# Reviewing substitutions in a nanobody against Kunitz trypsin inhibitor 2

A lone tryptophan sits on a strand at this site on Kunitz trypsin inhibitor 2, from Pentapetalae, surrounded by loops that mix acidic and hydrophobic residues. The binder is a 121-residue nanobody. All structures and outcomes here are model predictions, not experimental results.

Target sequence: MLRLIGAVGYIWLVMAISSVAQPSNDTNSPVLDTSGQALQRGVEYYILPSTNSSGGGLTLINRNGSCPLYVGQEDQASSQGYPVTFAPFFEQETIIRESRDFSVQFVAFTICIQSTAWRLGERDPETQRRLIVTGGETGYFRIERNGEGYYLAWCPTDVCPICKFDCGSAGILVENGKRLLALDGPVLSVVFKRA

Starting nanobody: QVQLVESGGGLVQAGGSLRLSCAASGFTGDIDEMRWYRQAPGKEREWVAAIQVATGKTYYADSVKGRFTISRDNAKNTVYLQMNSLKPEDTAVYYCNVLVFSRTGSVKHYWGQGTQVTVSA

The two are predicted to dock like this:
């Protein structure tokens, strides 16, 4: 059986995995929604806490009474927040995979009349943290597995393979009663529910 | 003033070839990726091909793989799309797209005005 794989059967094994432009050992695992299906480009999902949390799904937060809006977490655990869509950085990719860069945006109309695509802010002088914000140029993020759930990370090496990034993982920072998404604190474990 | 100017479009019979060019000018920073998109009447804009400047890697939509080749002139910030074995379904306005990113990994897109490609049966 193994020699058949090495001669003719190996062609079938390689064909089943596909060696078109991405060798099989370079193909990262799909990120799965709560129904066990891969996240698809352009499909709407809620991003929800995967375990016990005092907050709900990810949403837009008016941090300072002004624009831009920030990415954050609903106060109420029962609130799902706004749905998002994902788009892999590489246009030929149709599903979201672990450790691969994607853009993400909320499906929402806002009074700021700005992009809802996520981006990483500069280090915030008030909190000394890197907050995730909207209303500007599109940033790129990735999803990593954490047990049965996932976490969001920033490490856009698909966007720039030669760049040196100060990579980080996202969690909730509470500021003046508002739950903001920020890097380099406690990690928020999440799941993805198709809207 | 950033400008993207496409050229090389036209009318061609099925099975023929065309070469599109996109000249990029006015950028103050490095261009990180250059792409081609196309839009047929009544359809959404779709991605065709990309070249990542730093690595030279190229990527293609399945519908054009093996027929189209993206390349660029390192000296002039010009990207090309060589289109061979053209089919009537390749008929569209073709758009040049340039990506520029910041130190924080944010990406800005710049778009050209487009050039018409018409492939007759």
């Amino acid at each position: 059986m193994l020699r058949l794989i090495g001669a003719v059967g190996y062609i079938w094994l390689v064909m089943a995995i596909s060696s078109v432009a991405q060798p099989s050992n370079d193909t990262n695992s799909p990120v799965l929604d709560t129904s066990g299906q891969a996240l698809q480009r352009g499909v709407e999902y809620y991003i929800l806490p995967s375990t016990n949390s005092s907050g709900g799904g990810l949403t837009l937060i008016n941090r300072n009474g002004s624009c831009p809006l920030y990415v954050g977490q609903e106060d109420q655990a029962s609130s799902q927040g706004y749905p998002v869509t994902f788009a892999p950085f590489f246009e030929q990719e149709t599903i979201i995979r672990e450790s691969r860069d994607f853009s993400v945006q909320f499906v929402a109309f806002t009074i700021c009349i700005q992009s809802t695509a996520w981006r990483l802010g500069e280090r915030d002088p008030e909190t000394q943290r890197r907050l995730i914000v909207t209303g500007g140029e599109t940033g790129y993020f990735r999803i990593e597995r954490n047990g049965e759930g996932y976490y969001l990370a920033w490490c856009p090496t698909d966007v720039c393979p030669i760049c040196k990034f100060d990579c980080g993982s996202a969690g909730i920072l509470v500021e003046n009663g508002k739950r903001l998404l920020a890097l380099d604190g406690p990690v928020l474990s999440v799941v993805f529910k198709r809207a | 003033q950033v400008q993207l100017v496409e050229s090389g479009g036209g009318l061609v019979q099925a099975g023929g070839s065309l070469r599109l060019s996109c000249a990029a000018s006015g950028f103050t920073g490095d261009i990180d990726e250059m792409r081609w998109y196309r839009q047929a009447p009544g359809k959404e804009r779709e991605w065709v091909a990309a070249i990542q400047v730093a690595t030279g890697k190229t990527y293609y939509a399945d519908s054009v793989k093996g027929r189209f080749t993206i390349s660029r002139d390192n000296a002039k910030n010009t990207v090309y799309l060589q289109m061979n074995s053209l089919k009537p379904e390749d008929t569209a306005v073709y758009y040049c797209n340039v990506l520029v990113f910041s130190r924080t990994g944010s990406v800005k897109h710049y778009w050209g005005q487009g050039t018409q490609v018409t492939v007759s049966a």

Numbering runs sequentially along each chain, without an antibody scheme. Substitutions are always in the binder, and each variant is compared with the parent sequence, the best design up to that point.

## Q52F and V100T

Q52F in CDR2 with V100T in CDR3 is strongly disfavored by the calculation. Binder Q52 hydrogen-bonds to the backbone of target D158 and rests against P161. Phenylalanine has no side-chain donor and lies against target F89 and F90 instead, while binder T55 loses P161 and Y59 loses Q92. Position 100 makes no lasting contact either way.

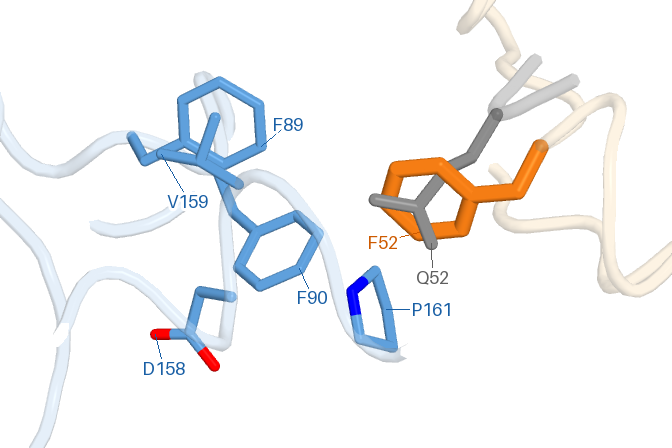
Q52F near target F89, F90, D158 and P161, with the old side chain gray, the new one orange and target residues blue. In every panel, a dashed line is a polar contact in that particular model; a bond that most other predictions lack is treated as absent in the text.

## G29L and T104L

The calculation favors G29L in CDR1 with T104L in CDR3, and the pair enters the parent sequence. Position 29 has no stable contact before or after. Leucine at 104 lies against target E122, as threonine does, and may cover the glutamate's aliphatic stem better, though neither substitution is tested alone.

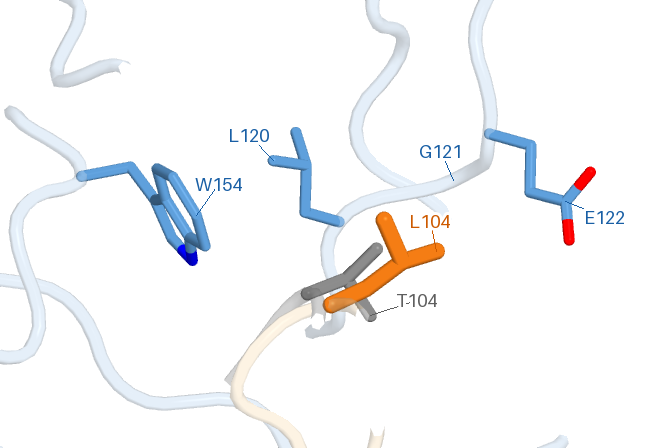
T104L beside target L120, G121, E122 and W154.

## T55W and Y59H

Together, T55W and Y59H in CDR2 are heavily disfavored. Tryptophan extends threonine's contact with target P161 to I162. Histidine keeps tyrosine's contacts with target F90 and Q92 and adds a hydrogen bond to Q92. However, binder Q52 loses P161, possibly crowded out by the indole.

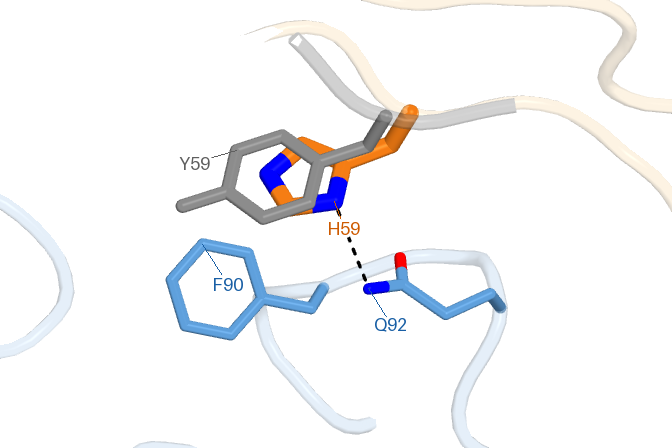
Y59H beside target F90 and Q92.

## A54H and L104V

A54H in CDR2 plus L104V is disfavored by a wide margin. Histidine meets target I162 just as alanine does. The shorter valine only grazes target L120 and E122, suggesting that it lacks leucine's reach.

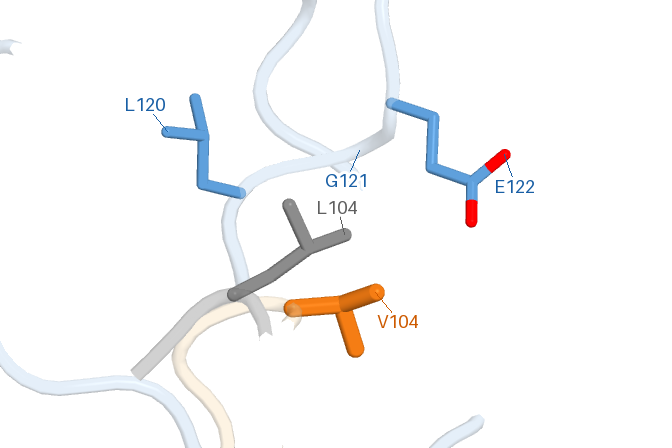
L104V near target L120, G121 and E122.

## G105D and V107T

The CDR3 pair G105D and V107T is strongly disfavored, and no reliable binding arrangement emerges. In the parent sequence, G105 skims target Y140, W154, P156, V159 and F165, a largely nonpolar setting that probably suits a charge poorly. V107 makes a backbone-to-backbone hydrogen bond with target T138 and leans on Y140, where threonine would introduce a hydroxyl.

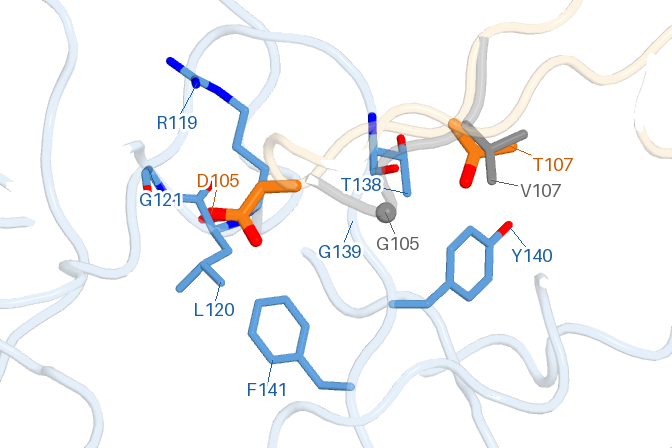
G105D and V107T laid onto the parent's pose, near target L120, T138 and Y140.

## T55F and Y59M

The calculation disfavors T55F with Y59M. Phenylalanine spans target P161 and I162, and binder Q52 again loses P161, consistent with a ring at 55 crowding its neighbor. Methionine retains target F90 but gives up tyrosine's contact with Q92.

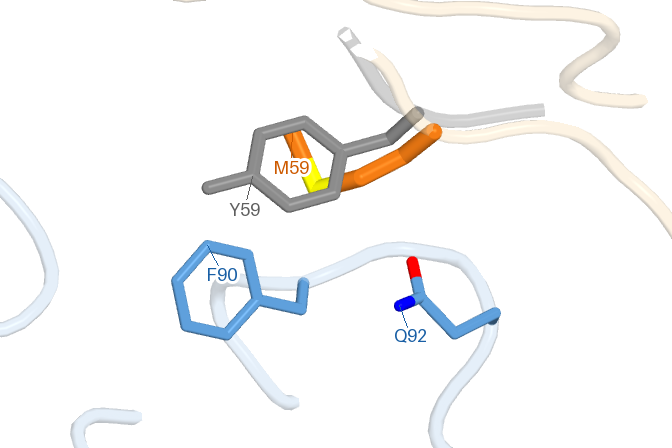
Y59M near target F90 and Q92.

## R103S and L104F

In CDR3, R103S with L104F is disfavored. Serine cannot replace the salt bridge from binder R103 to target E122 and finds no steady partner. Phenylalanine, like leucine, lies against E122, so the lost charge pair is the more visible explanation.

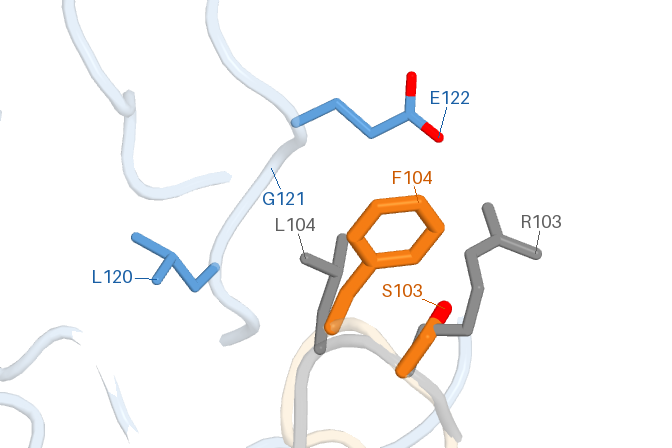
R103S and L104F near target L120, G121 and E122.

## L104E and G105D

Combining L104E and G105D is heavily disfavored, leaving the complex without a dependable model. Glutamate replaces a leucine that touches target E122, inviting repulsion, while aspartate again brings charge to the nonpolar surface around target W154. Either could disrupt the fit.

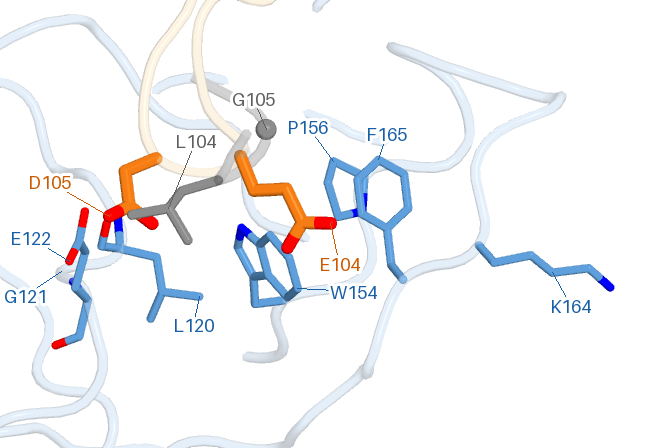
L104E and G105D laid onto the parent's pose, near target E122, W154 and F165.

## S106G and K108Y

The calculation strongly disfavors S106G with K108Y in CDR3. Both original residues contact target E137. Glycine merely brushes E137, T138 and G139, and may loosen the loop. Tyrosine keeps the contact but removes a positive charge beside the glutamate.

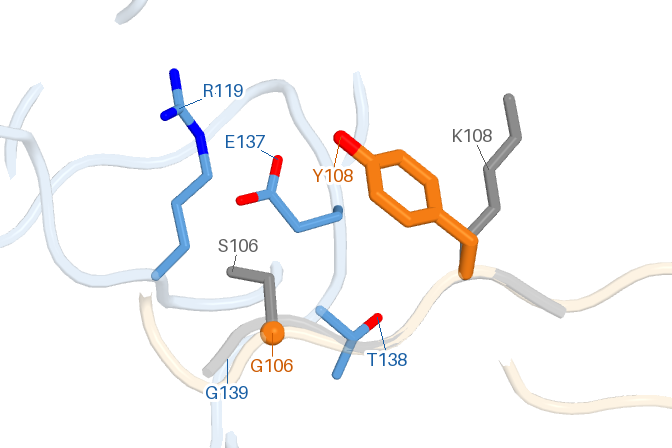
S106G and K108Y near target R119, E137 and T138.

## Q52Y and R103S

Q52Y paired with R103S is sharply disfavored. Tyrosine keeps target P161 but loses the hydrogen bond to the D158 backbone, and binder T55 comes off P161. Serine forfeits the E122 salt bridge and only skims target W154 and F165. Both polar losses plausibly contribute.

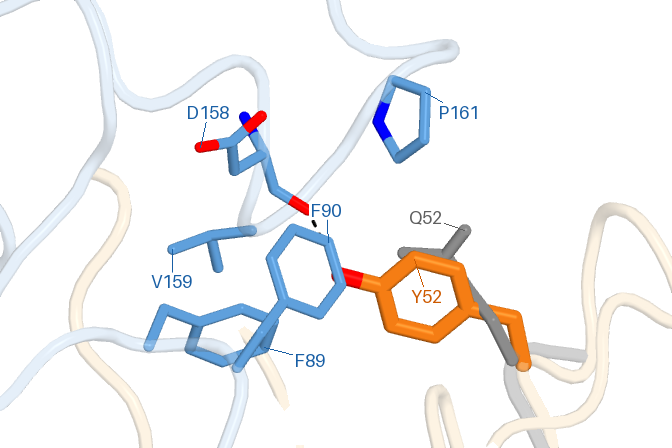
Q52Y near target F90, D158, V159 and P161.

## D32N and F101L

D32N in CDR1 with F101L in CDR3 is favored by the calculation, and both are carried forward. Aspartate has no steady partner, whereas asparagine, whose amide can donate a hydrogen bond, engages the backbone of target V159. Leucine keeps phenylalanine's contact with target C160 but releases V159. The new bond is a plausible source of the gain, though its effect is not isolated.

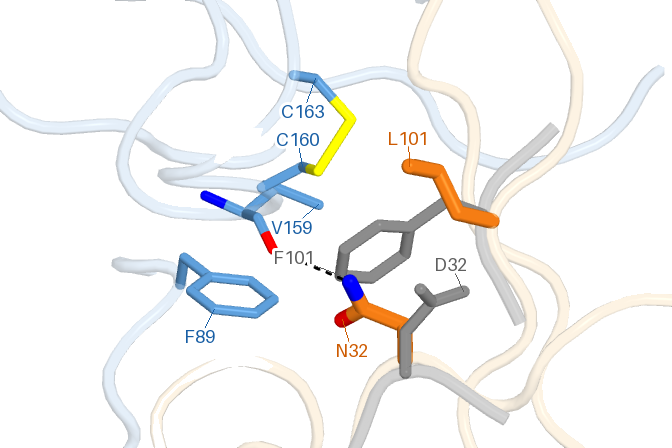
D32N and F101L near target V159, C160 and C163.

## L104V and V107K

L104V with V107K is strongly disfavored and yields no trustworthy pose. Valine shortens a side chain that now touches target G121 and E122. Lysine puts a long, charged chain where V107 meets target Y140, which may also unsettle the backbone pairing with T138.

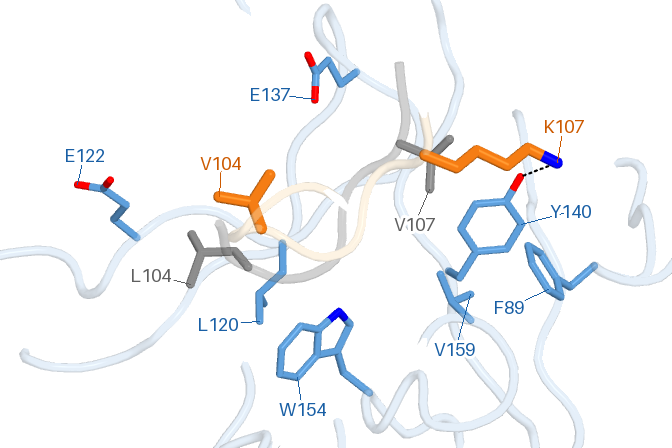
L104V and V107K near target L120, E122 and Y140.

## S106N and V107L

The calculation is essentially indifferent to S106N with V107L, so the parent sequence stays. Asparagine spreads from target E137 to R119, T138 and G139 and hydrogen-bonds to the L120 backbone. Leucine preserves the T138 bond and Y140 contact while adding F89 and V159. These gains may be offset as binder T55, L99 and K108 lose P161, F89 and E137, respectively.

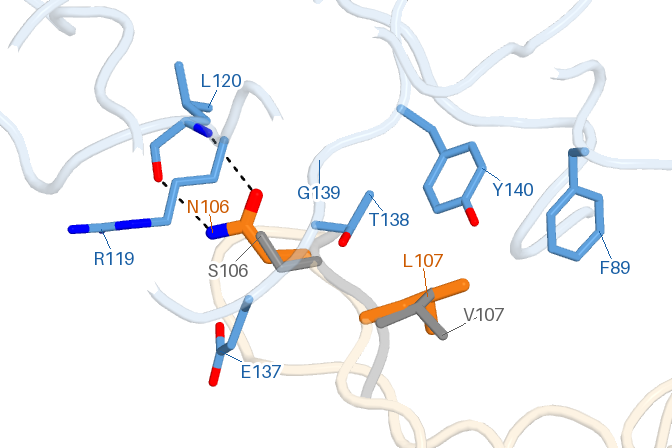
S106N and V107L among target F89, R119, L120, E137 and Y140.

## L101R and S102D

L101R with S102D in CDR3 is neither favored nor disfavored, and is not retained. Arginine keeps target C160 and adds V159, presumably through its aliphatic stem, and binder N32 also settles against V159. Aspartate loses serine's hydrogen bond to target E137, perhaps cancelling those gains.

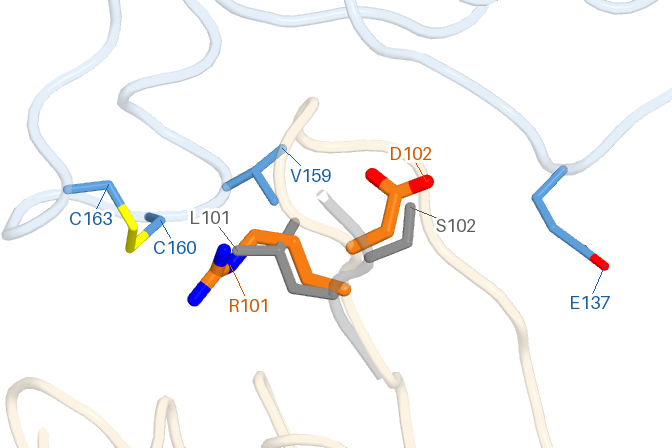
L101R and S102D near target E137, V159 and C160.

## L104W and S106Y

L104W and S106Y together are heavily disfavored. Tryptophan keeps target E122 but loses G121, tyrosine adds R119 to E137, and binder L101 gains V159 and F165. The contacts do not explain so large a decline, although the bulky rings may strain CDR3.

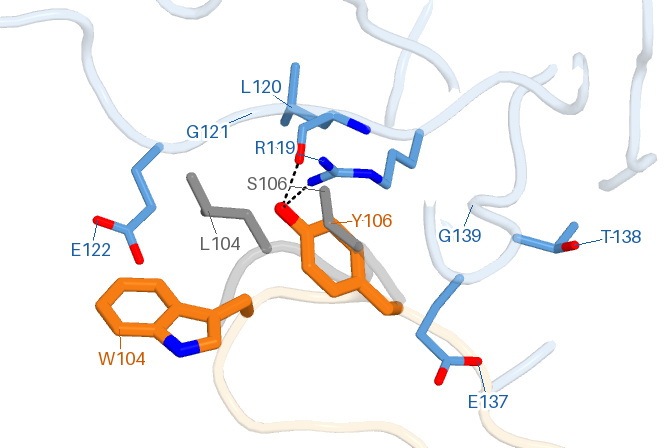
L104W and S106Y near target R119, G121, E122 and E137.

## Q52Y and G105W

The calculation strongly disfavors Q52Y with G105W. Tyrosine preserves the parent's P161 contact and hydrogen bonds to the target D158 and V159 backbone, and adds F90. Tryptophan presses against target W154, C163 and F165, where glycine is only in light contact, and binder L101 gains V159. Yet binder T55 loses P161, as it does with every ring tried at 52. Crowding there, or the loss of glycine's backbone freedom, may outweigh the added contacts.

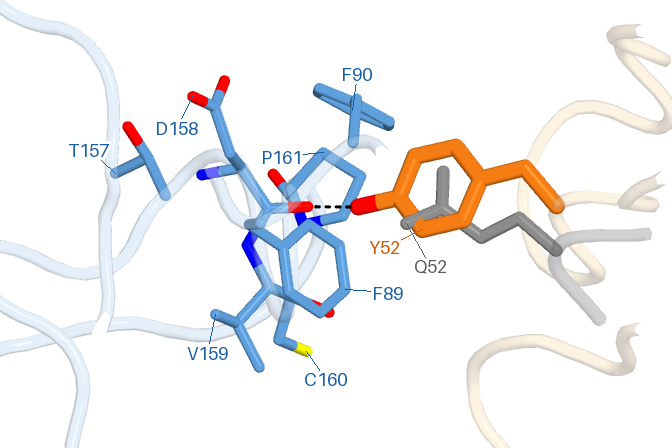
Q52Y near target F90, D158, V159 and P161.

## E33G and R35Y

In CDR1, E33G with R35Y is disfavored. Glycine gives up only a faint contact with target F89. Tyrosine just grazes F89, losing arginine's hydrogen bond to that backbone and its salt bridge with E91, which probably matters more. Framework residue Y37 also stops resting against E91.

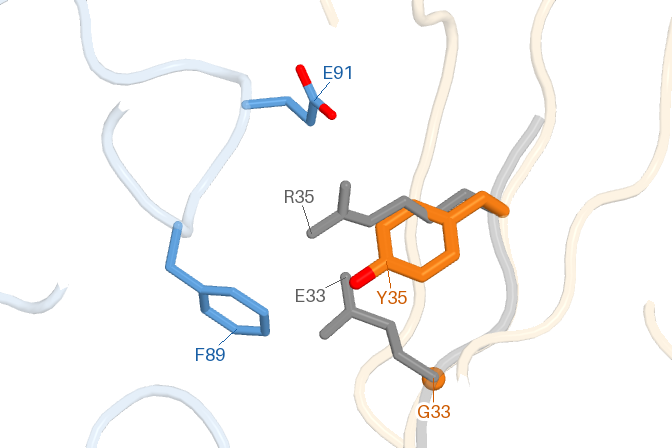
E33G and R35Y near target F89 and E91.

## The final design and what the target wants

The best design carries G29L, D32N, F101L and T104L. It is strongly favored over the starting nanobody, and its interface is predicted with confidence.

Final nanobody: QVQLVESGGGLVQAGGSLRLSCAASGFTLDINEMRWYRQAPGKEREWVAAIQVATGKTYYADSVKGRFTISRDNAKNTVYLQMNSLKPEDTAVYYCNVLVLSRLGSVKHYWGQGTQVTVSA

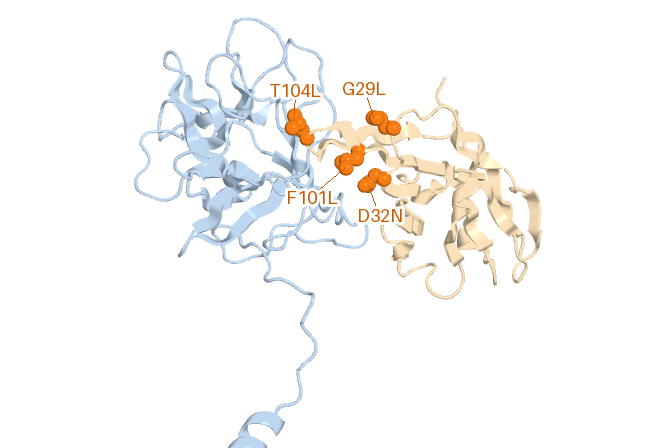
The final complex, with the target pale blue, the binder pale orange and side chains that differ from the start as orange spheres.

The predictions favor complementary partners for the target's glutamates: binder R35 and Y37 at E91, R103 at E122, and S102, S106 and K108 around E137. They also favor amide side chains, N32 and Q52, for the target backbone at D158 and V159.

Moderately sized hydrophobic residues supply much of the packing. Binder L104 covers target G121 and E122, V107 meets Y140 while pairing with the T138 backbone, and L101 touches C160. Binder W47, Y59 and L99 line target F89 through Q92, while the small A54 and T55 sit against I162 and P161. Glycine is the preferred residue at 105, facing target W154.

The predictions argue against rings at 52 or 55, charge or bulk at 105, polar residues at 107, and replacing R35, R103 or L104. Every substitution is tested in a pair, so these preferences remain inferences, and extra contacts alone do not signal better predicted binding.